Designing a minibinder against a DUF4911 protein

The target is a bacterial DUF4911 domain-containing protein: MLIAVITNRWRRSVIQCRTVSRYVRLDRKDISYVRYVFEGYDGVANVTTVDGLRAVVKVTAVPDFVDVVDGIIEALSREIRCELLS

The starting binder is: GPSPEEILRRLRQELERAREGHARRLRETRERFAGSDDEEFGQRVLRLTNAIVADRSRAIRARLRAVAAQ

A model of the two together, with the target as the first chain:
């Protein structure tokens, strides 16, 4: 009983991983720029184009890096259309 | 929660990592676009990178001052 209880708690703790996503609407001409910018922050976020026609990208990060992602989005929004959708 | 000493240590490490990452990104961007038709794109990336680091460094320093004042 004790071994099984310890193993179950350890298993839940080890495999539980959470990410946070930001969906951002851009102009189509800016998709490659935004991807390049985020790729320069290795290990912070992953960027996926989820709707190329409407220029929506998904920025995924672990919770610890969400403030960094939001800072990058804020800086981008001062020079391009960069609308946070959710 | 974490002690003030631990918060200060983490903030100083964060600032150093931001500076090191900034230097690397500047170097890589310069190398990537040196002598290319995309030099304007490279300059745009460099300008944004500097703005991001300036904003982040300012925020980290403000947090350091706030914690140190406790």
């Amino acid at each position: 009983m004790l071994i099984a209880v310890i193993t179950n708690r350890w298993r839940r703790s080890v495999i539980q991983c959470r990410t946070v996503s930001r969906y951002v609407r851009l102009d189509r001409k800016d998709i490659s720029y935004v991807r390049y910018v985020f790729e320069g922050y290795d290990g912070v976020a992953n960027v996926t184009t989820v709707d190329g026609l409407r220029a929506v990208v998904k920025v995924t990060a672990v919770p610890d890096f969400v403030d960094v992602v939001d800072g990058i989005i804020e800086a981008l929004s001062r020079e391009i259309r960069c609308e946070l959708l959710s | 929660g974490p002690s003030p000493e631990e918060i200060l240590r983490r903030l100083r490490q964060e600032l150093e990592r931001a500076r090191e990452g900034h230097a690397r990104r500047l170097r890589e961007t310069r190398e990537r676009f040196a002598g290319s038709d995309d030099e304007e794109f490279g300059q745009r990336v460099l300008r944004l990178t500097n703005a991001i680091v300036a904003d982040r460094s300012r925020a980290i320093r403000a947090r350091l001052r706030a914690v140190a004042a406790q």

All structures and binding effects described here are computed predictions, not measurements.

Trial 1. Problem: The binder's Phe33, on helix 1, rests against the target's Tyr36. What does isoleucine in its place do? Solution: Predicted affinity falls, so the starting design remains the incumbent, the best so far. The variant has no reliable pose, but a branched side chain may fit against tyrosine less well than a flat ring.

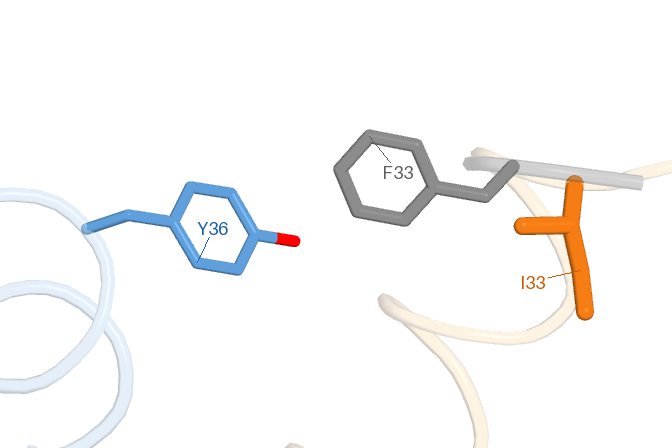
Isoleucine (orange) in place of Phe33 (gray), overlaid on the earlier pose, with the target's Tyr36 (blue). These views use one predicted model apiece and draw its polar contacts as dashes; a bond that most other predictions lack is treated as absent in the text.

Trial 2. Problem: The binder's Arg25, also on helix 1, lies against the target's Gly40 and Tyr41. Can lysine stand in? Solution: Computed binding goes down, and the pose is uncertain. Lysine keeps the charge, so arginine's flat, hydrogen-bonding tip probably matters.

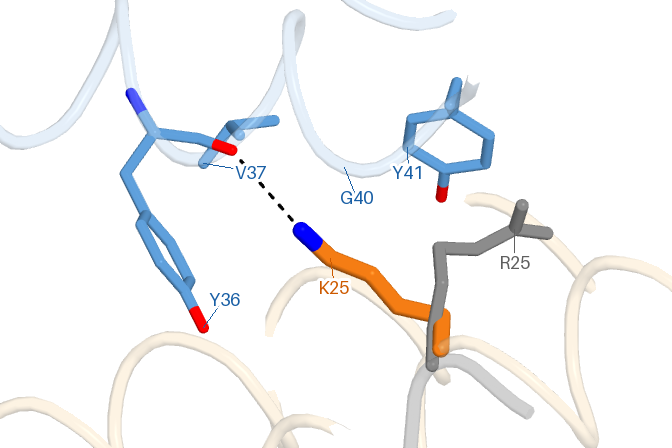
Lysine in place of Arg25, with the target's Gly40 and Tyr41.

Trial 3. Problem: On helix 2, the binder's Leu48 sits among the target's Tyr33, Val37, Ala75 and Leu76. How does histidine fare there? Solution: It ranks far lower, with no dependable placement. A polar ring likely suits this greasy patch poorly.

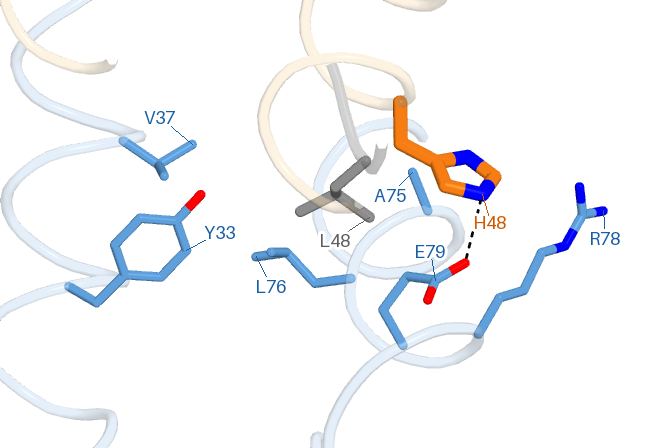
Histidine in place of Leu48, with the target's Tyr33, Val37, Ala75 and Leu76.

Trial 4. Problem: What about alanine in place of the binder's Leu48, facing the same hydrophobic patch? Solution: Predicted binding is reduced. The contacts are unresolved, but a lone methyl group presumably leaves much of the patch uncovered.

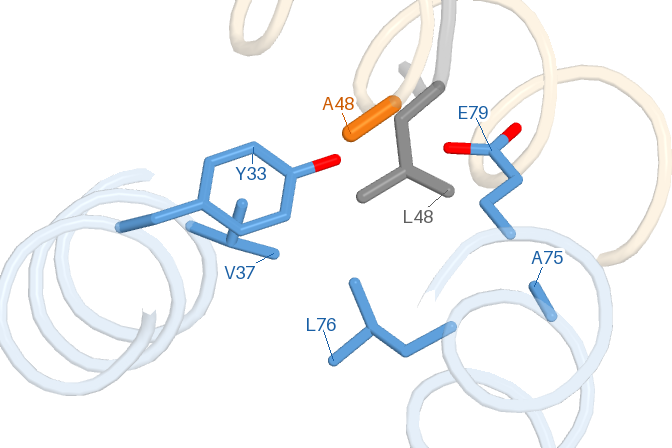
Alanine in place of Leu48, with the target's Tyr33, Val37, Ala75 and Leu76.

Trial 5. Problem: The binder's Asp55, on helix 2, forms a salt bridge with the target's Arg78. What happens with tyrosine there? Solution: Predicted affinity falls. No clear pose emerges, though a neutral ring cannot supply the charge pairing, which may explain the loss.

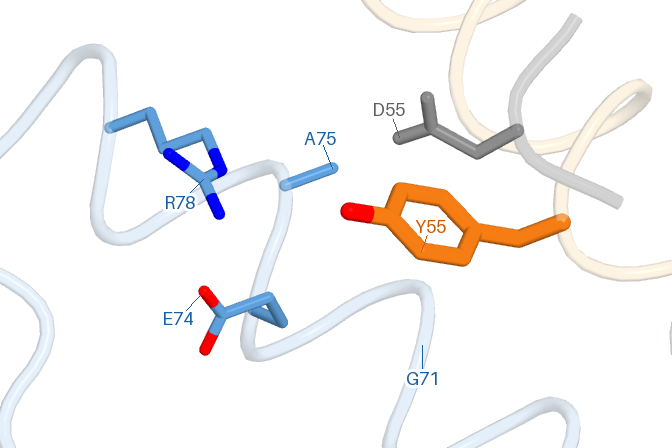
Tyrosine in place of Asp55, with the target's Glu74, Ala75 and Arg78.

Trial 6. Problem: The binder's neighbouring Arg56 only grazes the target's Val68. What does glutamine in its place do? Solution: The variant ranks lower and cannot be placed reliably. So faint an original contact does not explain the drop.

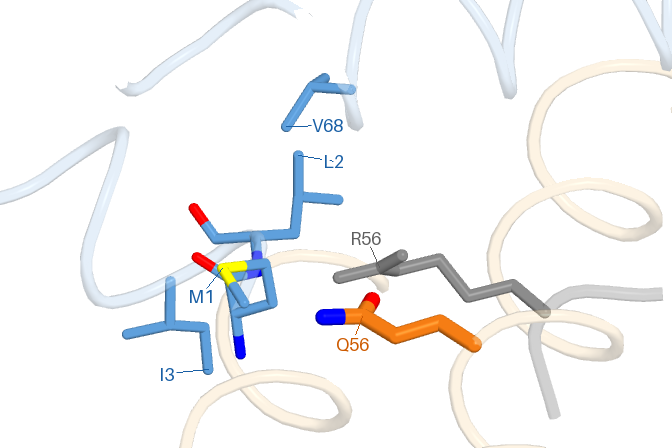
Glutamine in place of Arg56, with the target's Met1, Leu2, Ile3 and Val68.

Trial 7. Problem: The binder's Phe41, on helix 2, leans on the target's Tyr33 and Tyr36. What if it becomes alanine? Solution: Computed binding goes down sharply, leaving the pose in doubt. Alanine may offer these tyrosines too little surface.

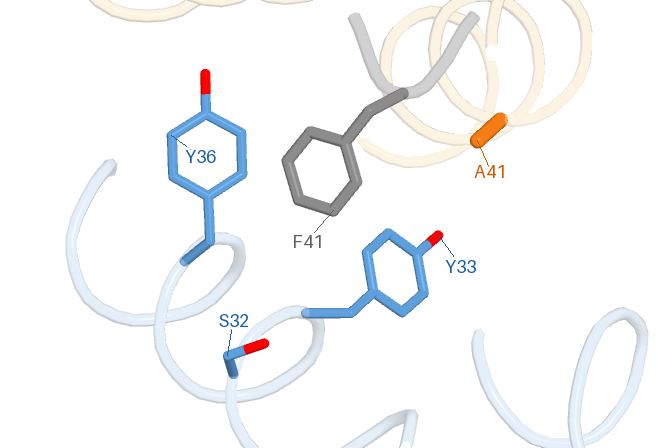
Alanine in place of Phe41, with the target's Tyr33 and Tyr36.

Trial 8. Problem: The binder's Ile52, on helix 2, touches the target's Tyr41, Ile72 and Ala75. How does valine compare? Solution: Predicted binding is reduced, and the geometry is unclear. Valine is similarly branched but one carbon smaller, so it may underfill the site.

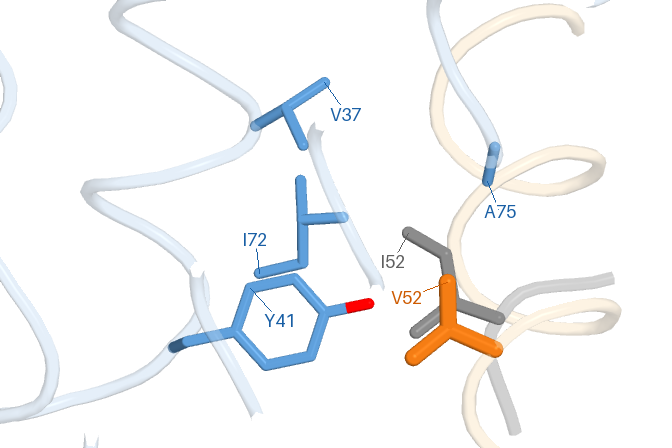
Valine in place of Ile52, with the target's Tyr41, Ile72 and Ala75.

Trial 9. Problem: What does asparagine do in place of the binder's Arg25, beside the target's Gly40 and Tyr41? Solution: It ranks lower, without a trustworthy pose. The short, neutral amide probably cannot reproduce arginine's reach.

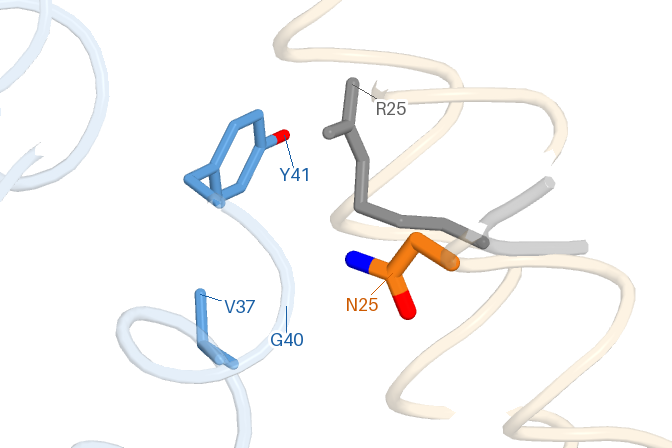
Asparagine in place of Arg25, with the target's Gly40 and Tyr41.

Trial 10. Problem: The binder's Arg44, on helix 2, forms salt bridges with the target's Asp30 and Glu79 and lies along its Tyr33. What does glutamate do here? Solution: Predicted affinity falls. The new contacts are uncertain, but repulsion from the target's acids is a likely cause.

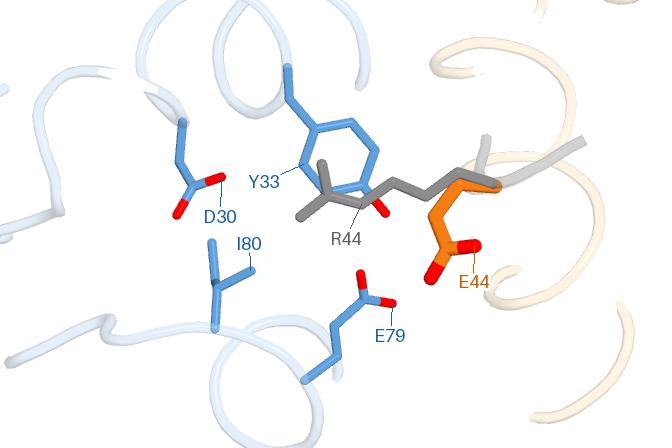
Glutamate in place of Arg44, overlaid on the earlier pose, with the target's Asp30, Tyr33 and Glu79.

Trial 11. Problem: How does methionine fare in place of the binder's Ile52, against the target's Tyr41, Ile72 and Ala75? Solution: Predicted binding is greatly reduced, with no settled pose. Both residues are hydrophobic, which suggests that shape matters here.

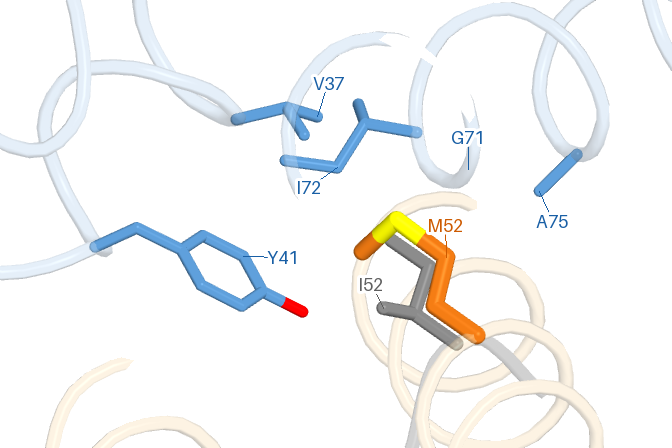
Methionine in place of Ile52, with the target's Tyr41, Ile72 and Ala75.

Trial 12. Problem: Can glutamine replace the binder's Arg44 beside the target's Asp30, Tyr33 and Glu79? Solution: The design ranks far lower, and its placement is unreliable. Losing the salt bridges probably hurts, though charge alone does not explain why glutamine fares worse than glutamate.

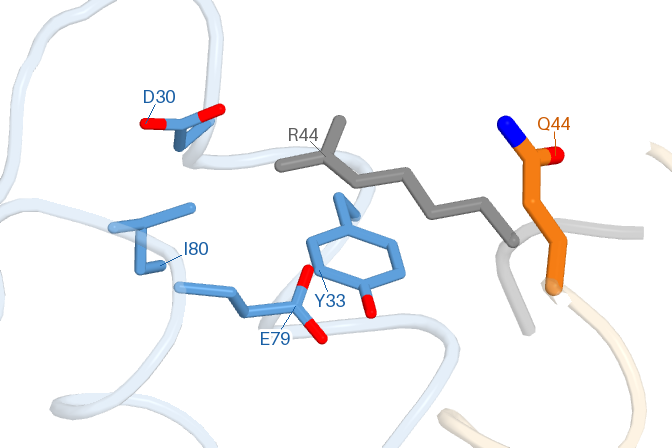
Glutamine in place of Arg44, overlaid on the earlier pose, with the target's Asp30, Tyr33 and Glu79.

Trial 13. Problem: What does methionine do in place of the binder's Leu48, among the target's Tyr33, Val37, Ala75 and Leu76? Solution: Predicted affinity rises, and this variant becomes the incumbent. Met48 keeps those contacts and also reaches the target's Glu79, while the binder's Ile52 loses touch with the target's Ala75. A long, flexible, nonpolar chain plausibly covers this patch better than leucine, alanine or histidine.

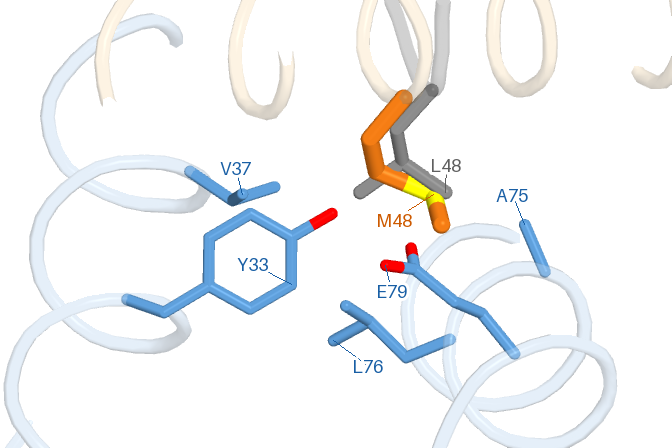
Methionine in place of Leu48, with the target's Tyr33, Val37, Ala75, Leu76 and Glu79.

Trial 14. Problem: In the incumbent, Ile52 meets the target's Tyr41 and Ile72. How does its isomer leucine compare? Solution: Computed binding goes down steeply, and the pose is unresolved. Taken with valine and methionine, this suggests that the site prefers both isoleucine's size and its branch next to the backbone.

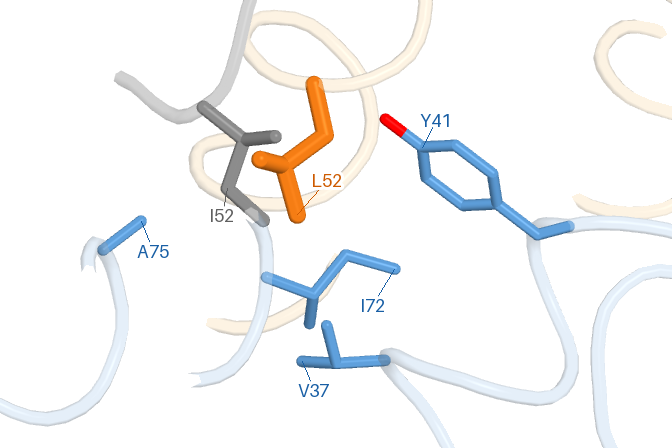
Leucine in place of Ile52, with the target's Tyr41 and Ile72.

Trial 15. Problem: What about isoleucine in place of the binder's Arg56, which brushes the target's Val68? Solution: Predicted binding is reduced, with no firm pose to inspect. Isoleucine and glutamine both remove a positive charge, which may be useful near the target's acidic Asp67.

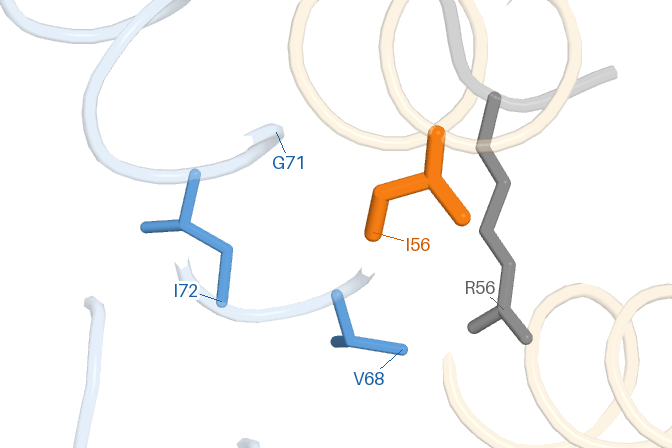
Isoleucine in place of Arg56, with the target's Val68, Gly71 and Ile72.

Trial 16. Problem: The incumbent's Arg25 touches the target's Gly40 and Tyr41 and hydrogen-bonds to that glycine's backbone. What happens with serine there? Solution: Predicted affinity falls. Ser25 still touches the glycine but loses the hydrogen bond and the tyrosine contact, probably because it is too short. The binder's Ile52 regains the target's Ala75, evidently without making up the difference.

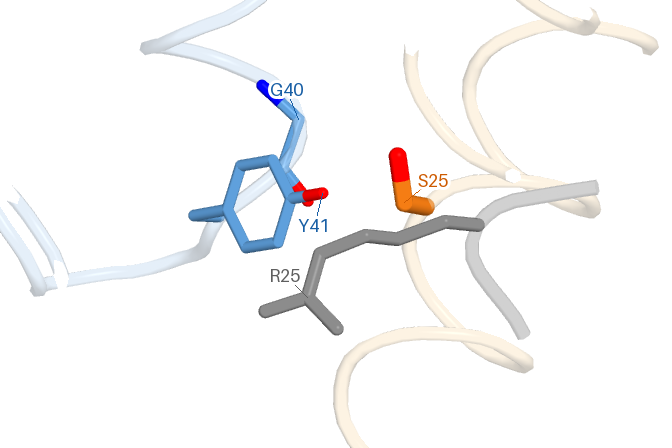
Serine in place of Arg25, with the target's Gly40 and Tyr41.

Trial 17. Problem: The binder's Glu28, on helix 1, has no lasting contact with the target. What does arginine in its place do? Solution: Computed binding goes up sharply, and Arg28 joins Met48 in the incumbent. The arginine only skims the target's Glu39, too little contact to explain so large a gain. Turning repulsion into attraction near that acid is a plausible reason.

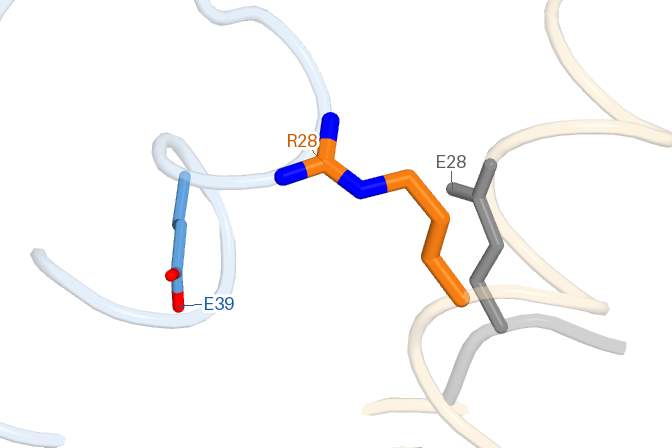
Arginine in place of Glu28, with the target's Glu39.

Trial 18. Problem: How does tyrosine fare in place of the binder's Phe41, against the target's Tyr33 and Tyr36? Solution: It ranks far lower than the incumbent and yields no convincing pose. The added hydroxyl at the ring's tip may crowd the interface or be buried without a partner.

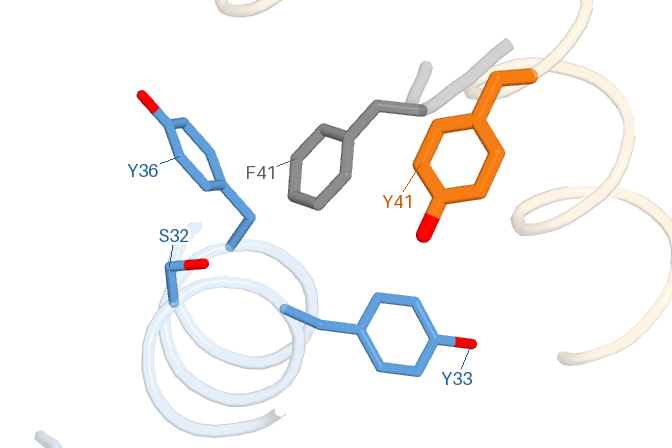
Tyrosine in place of Phe41, overlaid on the earlier pose, with the target's Ser32, Tyr33 and Tyr36.

Trial 19. Problem: How does threonine fare in place of the binder's Phe41, against the same target tyrosines? Solution: Predicted binding is improved, and the substitution is kept. Thr41 touches the target's Tyr36, but both it and the binder's Met48 lose the target's Tyr33. These contacts do not explain the gain. Perhaps threonine offers more surface than alanine while fitting more easily than either ring.

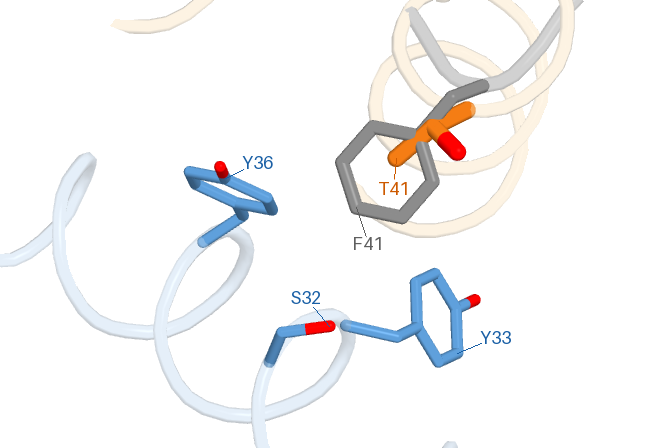
Threonine in place of Phe41, with the target's Ser32, Tyr33 and Tyr36.

The best design carries Arg28, Thr41 and Met48, ranks far higher than the start, and has a confidently predicted interface. Its sequence is: GPSPEEILRRLRQELERAREGHARRLRRTRERFAGSDDEETGQRVLRMTNAIVADRSRAIRARLRAVAAQ

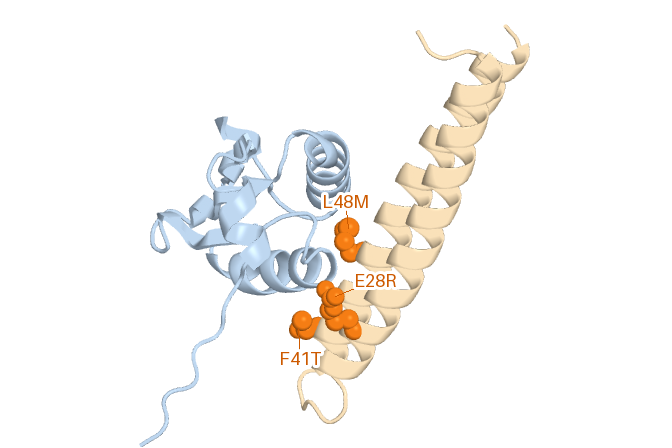
The final complex, with the target pale blue, the binder pale orange and the substituted side chains as orange spheres.

What does this target want from a binder? The predictions favor a closely fitted hydrophobic centre on helix 2. Methionine at binder position 48 covers the target's Val37, Ala75 and Leu76, and isoleucine at 52 meets its Ile72. The target's Tyr36 is met by the binder's aromatic Phe33, compact Thr41 and Val45, the last untested by substitution.

Around that centre, the predictions favor complementary charges and long hydrogen-bond donors. The binder's Arg44 pairs with the target's Asp30 and Glu79, Asp55 with the target's Arg78, and, in the final model, Arg56 with the target's Asp67. The binder's Arg25 and Arg28 reach the target backbone at Gly40 and Glu39 respectively, and its untested Arg32 forms a salt bridge with that same glutamate.

On the binder, the predictions argue against giving up arginine at 25, 44 or 56, losing the acid at 55, keeping one at 28, or trading the ring at 33 for isoleucine. They also disfavor alanine or histidine at 48, alanine or tyrosine at 41, and even close relatives of isoleucine at 52.